Engineer: The target is a DUF2505 domain-containing protein from Mycobacterium: MAQASKQFVCNYDAPLDDVMAMLLDEGFRNKVCEAQGLLSHDVSITKEGDTTLVAIDKQQPMAGLPSVATKFLGARTDVRQRETWTGADMTLTLEIPGKPGGGSGNVSVVSKDGKTVETVEINVEVNVPLVGGKVAGIIIDQFVAAMEAEYEVGKSWLAGER

The starting design is a 76-residue minibinder: MSLEEKQEKIYEEFEELKKNNGPEEVIIKFAELLKGEDSIELIFAYLNLMSKYAKEFPKDEREKLKDKVIEALDSN

Structure prediction before any mutation:
Amino acid sequence: MAQASKQFVCNYDAPLDDVMAMLLDEGFRNKVCEAQGLLSHDVSITKEGDTTLVAIDKQQPMAGLPSVATKFLGARTDVRQRETWTGADMTLTLEIPGKPGGGSGNVSVVSKDGKTVETVEINVEVNVPLVGGKVAGIIIDQFVAAMEAEYEVGKSWLAGER
Amino acid sequence: MSLEEKQEKIYEEFEELKKNNGPEEVIIKFAELLKGEDSIELIFAYLNLMSKYAKEFPKDEREKLKDKVIEALDSN
């Protein structure tokens, strides 16, 4: 079993409540998916008591990635992202159906000097002999690129582009 | 040919390569066979054999062999 982990930090020039409203807005999540170059996406957000469930099903293009990744993930791969939010804290899972890997992570969103810091931590496991570590690293790099796209959309959204 | 027969053929090819080649050459040649394979089950058969073989060597040599597999898979 091979793993890769990464932390990503988003600094938003906006109050905590505005950032939280954005992160739990279906319009925002759909805009993020559109910015990420996905082949397809479906976003669903459901409130259940004190928790909010975010479900994102997406089809990721893998063209242009090293063959060590596409051998195991294919030219296109389905990703099921599931988030469970309690207040400004979240846990997530990434499932890749029929593939030898997956991910888990967490997010915390805190107020700092009237602004907002979102800290994202992700862990990816790939169960492939010999080369799983390389594949996990490639998946982590793709997740970071997705987070960079989310951050750019988020800055625009908070500035009024909706 | 059944999956089991294909897996046995892969094992036989691996043993034959070891007769005439050093460990780096064995890994490189076997990784090239892997590149042409589309069956996930057979891809794992190749990887399991190479992984078992690499474990016969000290850690520093094992890491070199792993790097050769990755390099071979990413070359044209």

Where do they meet?

Analyst: At the target's helical S67, V68, K71, F72 and K134, and loop residues including P100 and V128 to V131. The patch is largely hydrophobic. All structures and outcomes here are model predictions, so experiments might disagree.

Engineer: Round one changes the binder's G to A at position 36 and D to Y at 74. G36 has no steady contact; D74 hydrogen-bonds to the target's S67 and the backbone of S67 and V68. Stronger or weaker?

Analyst: Predicted binding is far weaker, with no reliable pose. Tyrosine probably cannot reproduce aspartate's short-range hydrogen bonds.

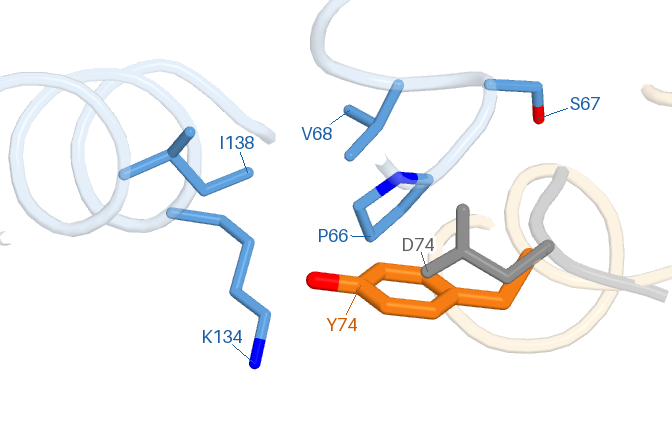
D to Y at 74 near S67 and V68, with the old side chain gray, the new orange and target residues blue. These views use one predicted model apiece and draw its polar contacts as dashes; the text goes by what most predictions agree on, which may be fewer bonds.

Engineer: How do L to F at 34 and M to K at 50 look? The originals graze the target's K71 and L130, respectively.

Analyst: Very poor: the model finds no convincing complex. Lysine may put charge against a greasy loop.

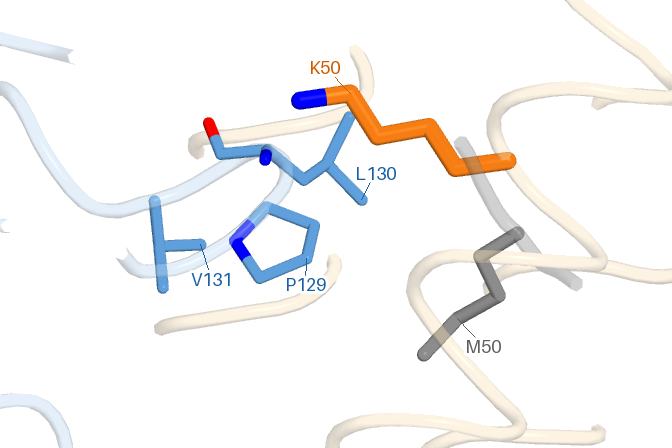
M to K at 50, overlaid on the earlier pose near P129, L130 and V131.

Engineer: Would you order K to Y at 35 with D to N at 74? K35's backbone bonds to the target's K71, and D74 holds S67 and V68.

Analyst: No, expected binding drops sharply, and placement is uncertain. Asparagine's neutral amide may accept hydrogen bonds less well.

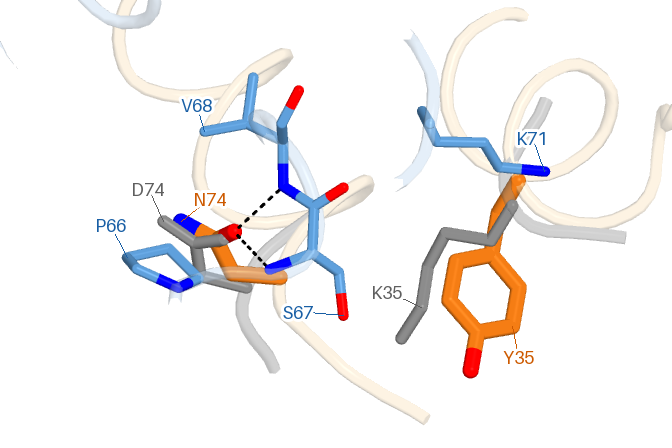
K to Y at 35 and D to N at 74, with S67, V68 and K71.

Engineer: Evaluate K to W at 35 with E to Q at 37. Both originals bond to the target's K71 through their backbones.

Analyst: It probably underperforms the running best badly, lacking a credible pose. Side chains might influence the backbone's shape here.

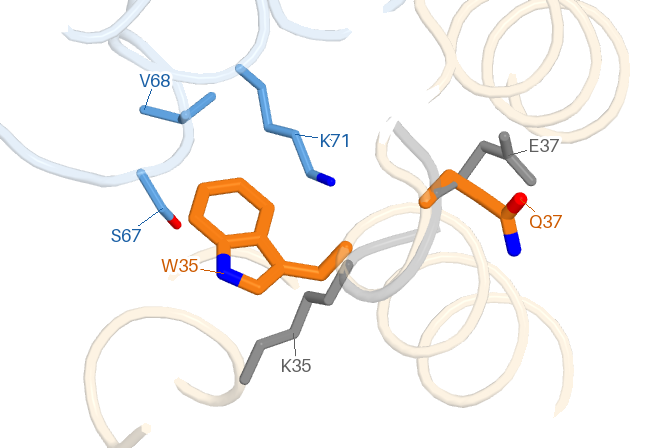
K to W at 35 and E to Q at 37, overlaid on the earlier pose near K71.

Engineer: What do L to R at 47 and N to D at 48 do? L47 rests on the target's F72 and P129; N48 brushes P129.

Analyst: They severely erode predicted binding, leaving no dependable pose. Burying charges against those nonpolar rings is probably costly.

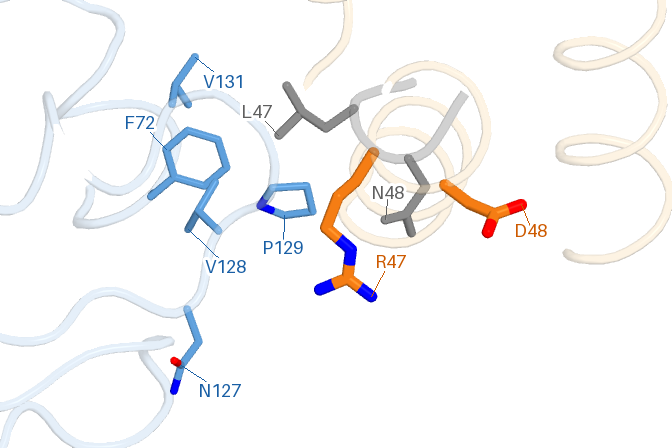
L to R at 47 and N to D at 48, overlaid on the earlier pose near F72 and P129.

Engineer: Take E to F at 37 and L to H at 73. E37's backbone bonds to the target's K71; L73's bonds to S67 while its side chain meets V68. Stronger or weaker?

Analyst: Much weaker in the model, with no settled docking. Polar histidine may suit V68 less than leucine does.

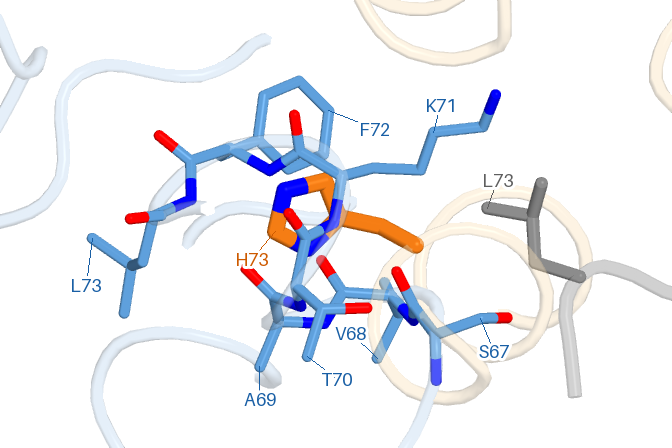
L to H at 73, overlaid on the earlier pose near S67 and V68.

Engineer: How about F to M at 44 and I to V at 70? F44 touches the target's F72, P100, V128 and P129; I70 touches V131 and K134.

Analyst: Unremarkable: predicted binding is about unchanged. V70 keeps both partners, while M44 loses P100 and the binder's V69 loses L130. Smaller hydrophobic side chains apparently suffice, but the running best stays.

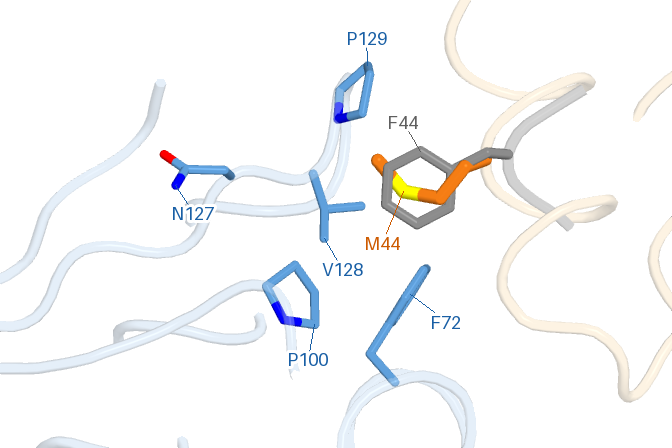
F to M at 44, with F72, P100, V128 and P129.

Engineer: Consider E to W at 37, V to W at 69 and L to Q at 73. The originals contact the target's K71, L130, and S67 and V68, respectively. Better or worse?

Analyst: Far worse, by prediction, with no trustworthy pose. Tryptophan could crowd L130, and glutamine offers V68 less nonpolar surface.

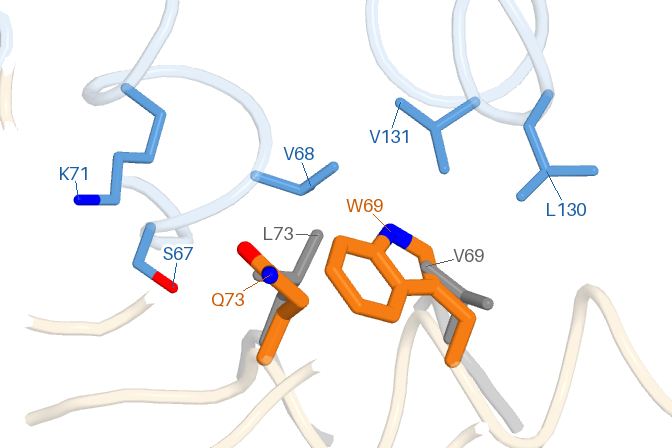
V to W at 69 and L to Q at 73, overlaid on the earlier pose near V68 and L130.

Engineer: Evaluate L to R at 34, E to A at 37 and M to R at 50. L34 grazes the target's K71, E37's backbone bonds to it, and M50 skims L130.

Analyst: It likely falls far below the running best, and docking is unresolved. Positive charge near K71 or L130 may be unwelcome.

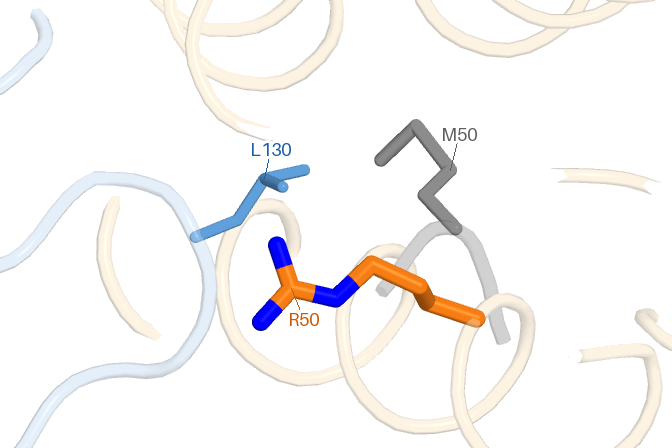
M to R at 50, overlaid on the earlier pose beside L130.

Engineer: What happens with K to G at 35 and K to Y at 66? K35's backbone bonds to the target's K71; K66 lies against L130.

Analyst: Modelled binding declines. Y66 keeps L130 and the binder's L73 gains V131, but G35 only brushes K71. Flexible glycine may loosen its helix.

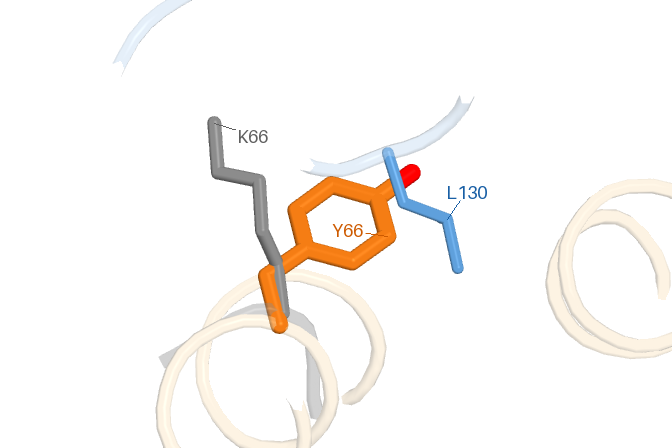
K to Y at 66, beside L130.

Engineer: Now K to E at 35, L to Y at 73 and D to Q at 74. The originals hydrogen-bond to the target's K71, S67 and V68. Stronger or weaker?

Analyst: Computed binding is much weaker, without a clear pose. Two larger side chains may disrupt the fit at S67.

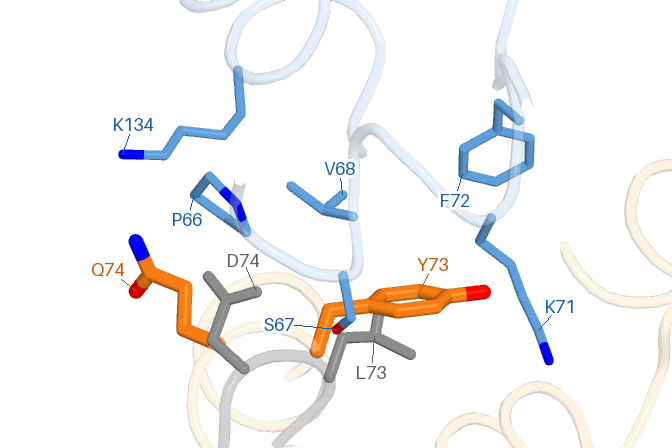
L to Y at 73 and D to Q at 74, near S67, V68 and K71.

Engineer: How does F to W at 44 look with I to V at 70? F44 meets the target's F72, P100, V128 and P129; I70 meets V131 and K134.

Analyst: Promising: predicted binding improves, making this the running best. Both positions keep their partners. The binder's L65 gains L130 and L73 gains F72 and V131, though K35 and E37 lose their bonds to K71. V70 also accompanied M44, so tryptophan makes the difference between those rounds, probably by filling more space.

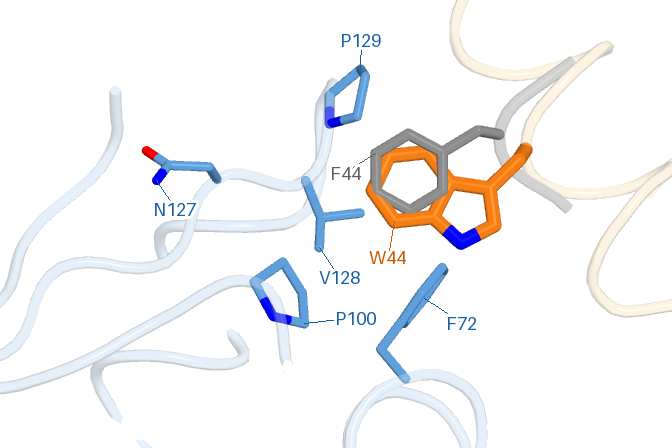
F to W at 44, with F72, P100, V128 and P129.

Engineer: Would you order L to F at 47 with S to D at 51? L47 touches the target's F72 and P129, and S51 touches L130.

Analyst: Yes, expected binding improves, and both changes carry forward. F47 adds V68, L130 and V131. D51 adds P129 and a hydrogen bond to L130's backbone. The binder's L34, K35 and E37 now bond to K71, although a few hydrophobic contacts lapse. Broader coverage and the polar anchor may both help.

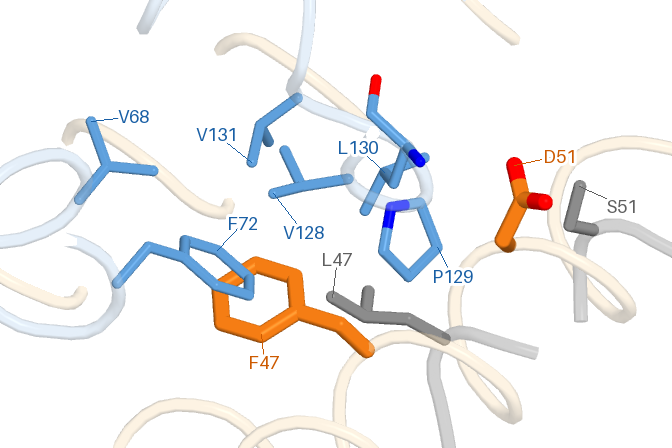
L to F at 47 and S to D at 51, with F72, P129, L130 and V131.

Engineer: Evaluate M to S at 1, K to I at 66 and E to D at 71. Only K66 has a steady target contact, L130.

Analyst: It probably outperforms the running best, and replaces it. I66 touches L130 and K134; the binder's M50 gains L130, while L73 loses V68. Removing positive charge near K134 could help, though no change is isolated.

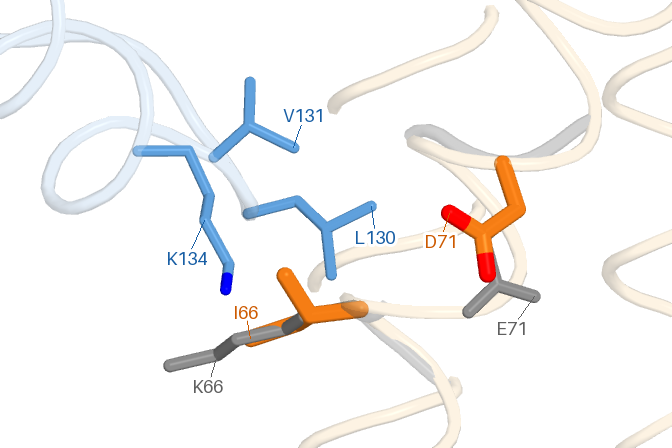
K to I at 66 and E to D at 71, with L130, V131 and K134.

Engineer: What do L to I at 65 and D to N at 74 do? L65 has no steady contact now. D74 touches the target's P66 and bonds to S67 and its backbone.

Analyst: They sharply reduce predicted binding. I65 makes no steady contact, and N74 keeps P66 and the backbone bond but loses the other S67 bond. That fits a need for aspartate, though isoleucine could also disturb the helix.

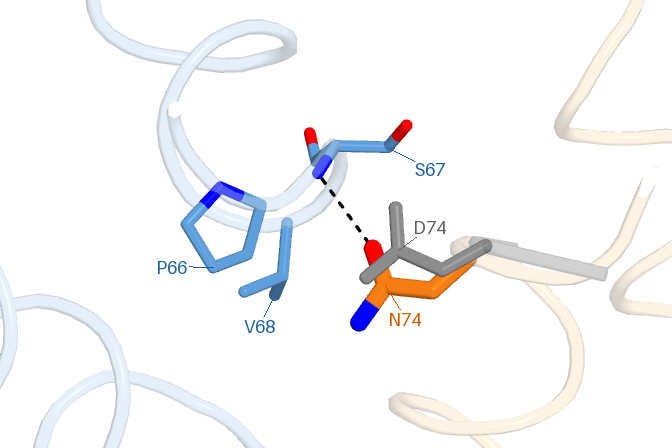
D to N at 74, with P66, S67 and V68.

Engineer: Take I to V at 40, F to L at 47 and M to I at 50. I40 grazes the target's K71 and F72, F47 covers F72 and P129 to V131, and M50 touches L130. Stronger or weaker?

Analyst: Far weaker, as modelled. V40 meets F72, I50 keeps L130, and the binder's D38 forms a salt bridge with K71. But L47 loses L130 and V131, and two backbone bonds to K71 vanish. Losing the ring plausibly contributes.

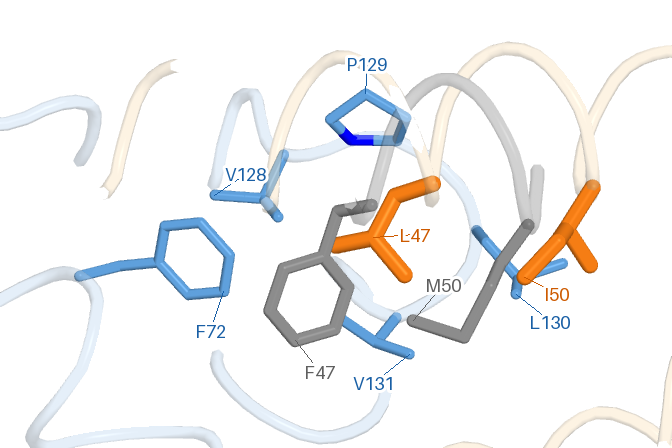
F to L at 47 and M to I at 50, with F72, P129, L130 and V131.

Engineer: How do K to S at 19, D to E at 51 and D to E at 71 look? Only D51 steadily contacts the target, touching P129 and L130 and bonding to L130's backbone.

Analyst: Predicted binding is about level, so the running best stays. E51 keeps the same contacts, suggesting either acid fits.

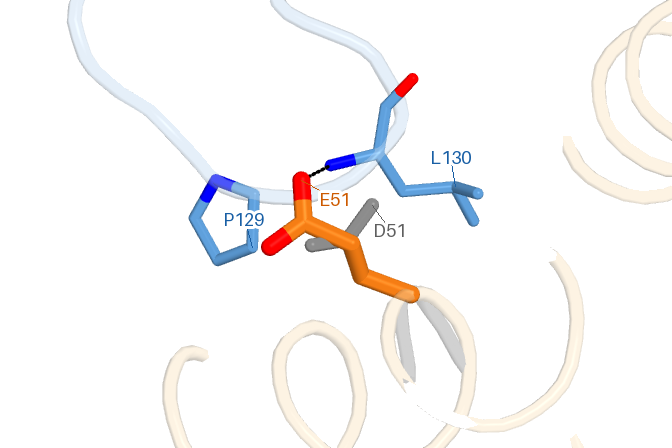
D to E at 51, with P129 and L130.

Engineer: Which design is best overall?

Analyst: The one carrying S1, W44, F47, D51, I66, V70 and D71, predicted to bind far better than the start: SSLEEKQEKIYEEFEELKKNNGPEEVIIKFAELLKGEDSIELIWAYFNLMDKYAKEFPKDEREKLIDKVVDALDSN

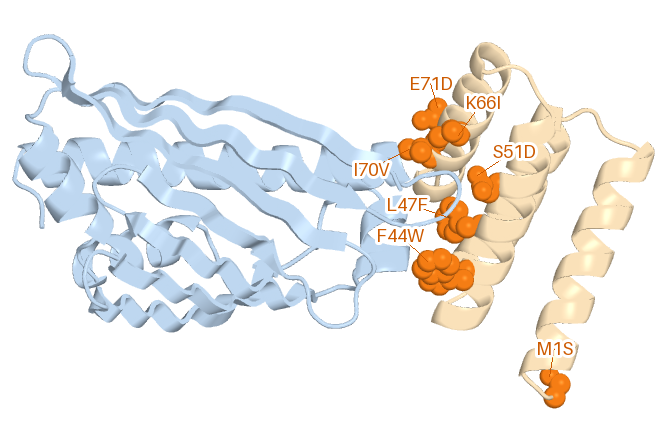
The final complex, with the target pale blue, the binder pale orange and changed side chains as orange spheres.

Engineer: What does this target want?

Analyst: The predictions favor large aromatics at binder positions 44 and 47, covering the target's F72 and P129, with nonpolar residues at 50, 66 and 69 around L130. They favor an acid at 51 for L130's backbone, and L73 and D74 beside S67. The binder's backbone at 34, 35 and 37 holds the target's K71, while D67 pairs with K134.

They argue against positive charge at 47 or 50 and against replacing K35, E37, L73 or D74, though those changes always come in combinations, so individual blame is uncertain.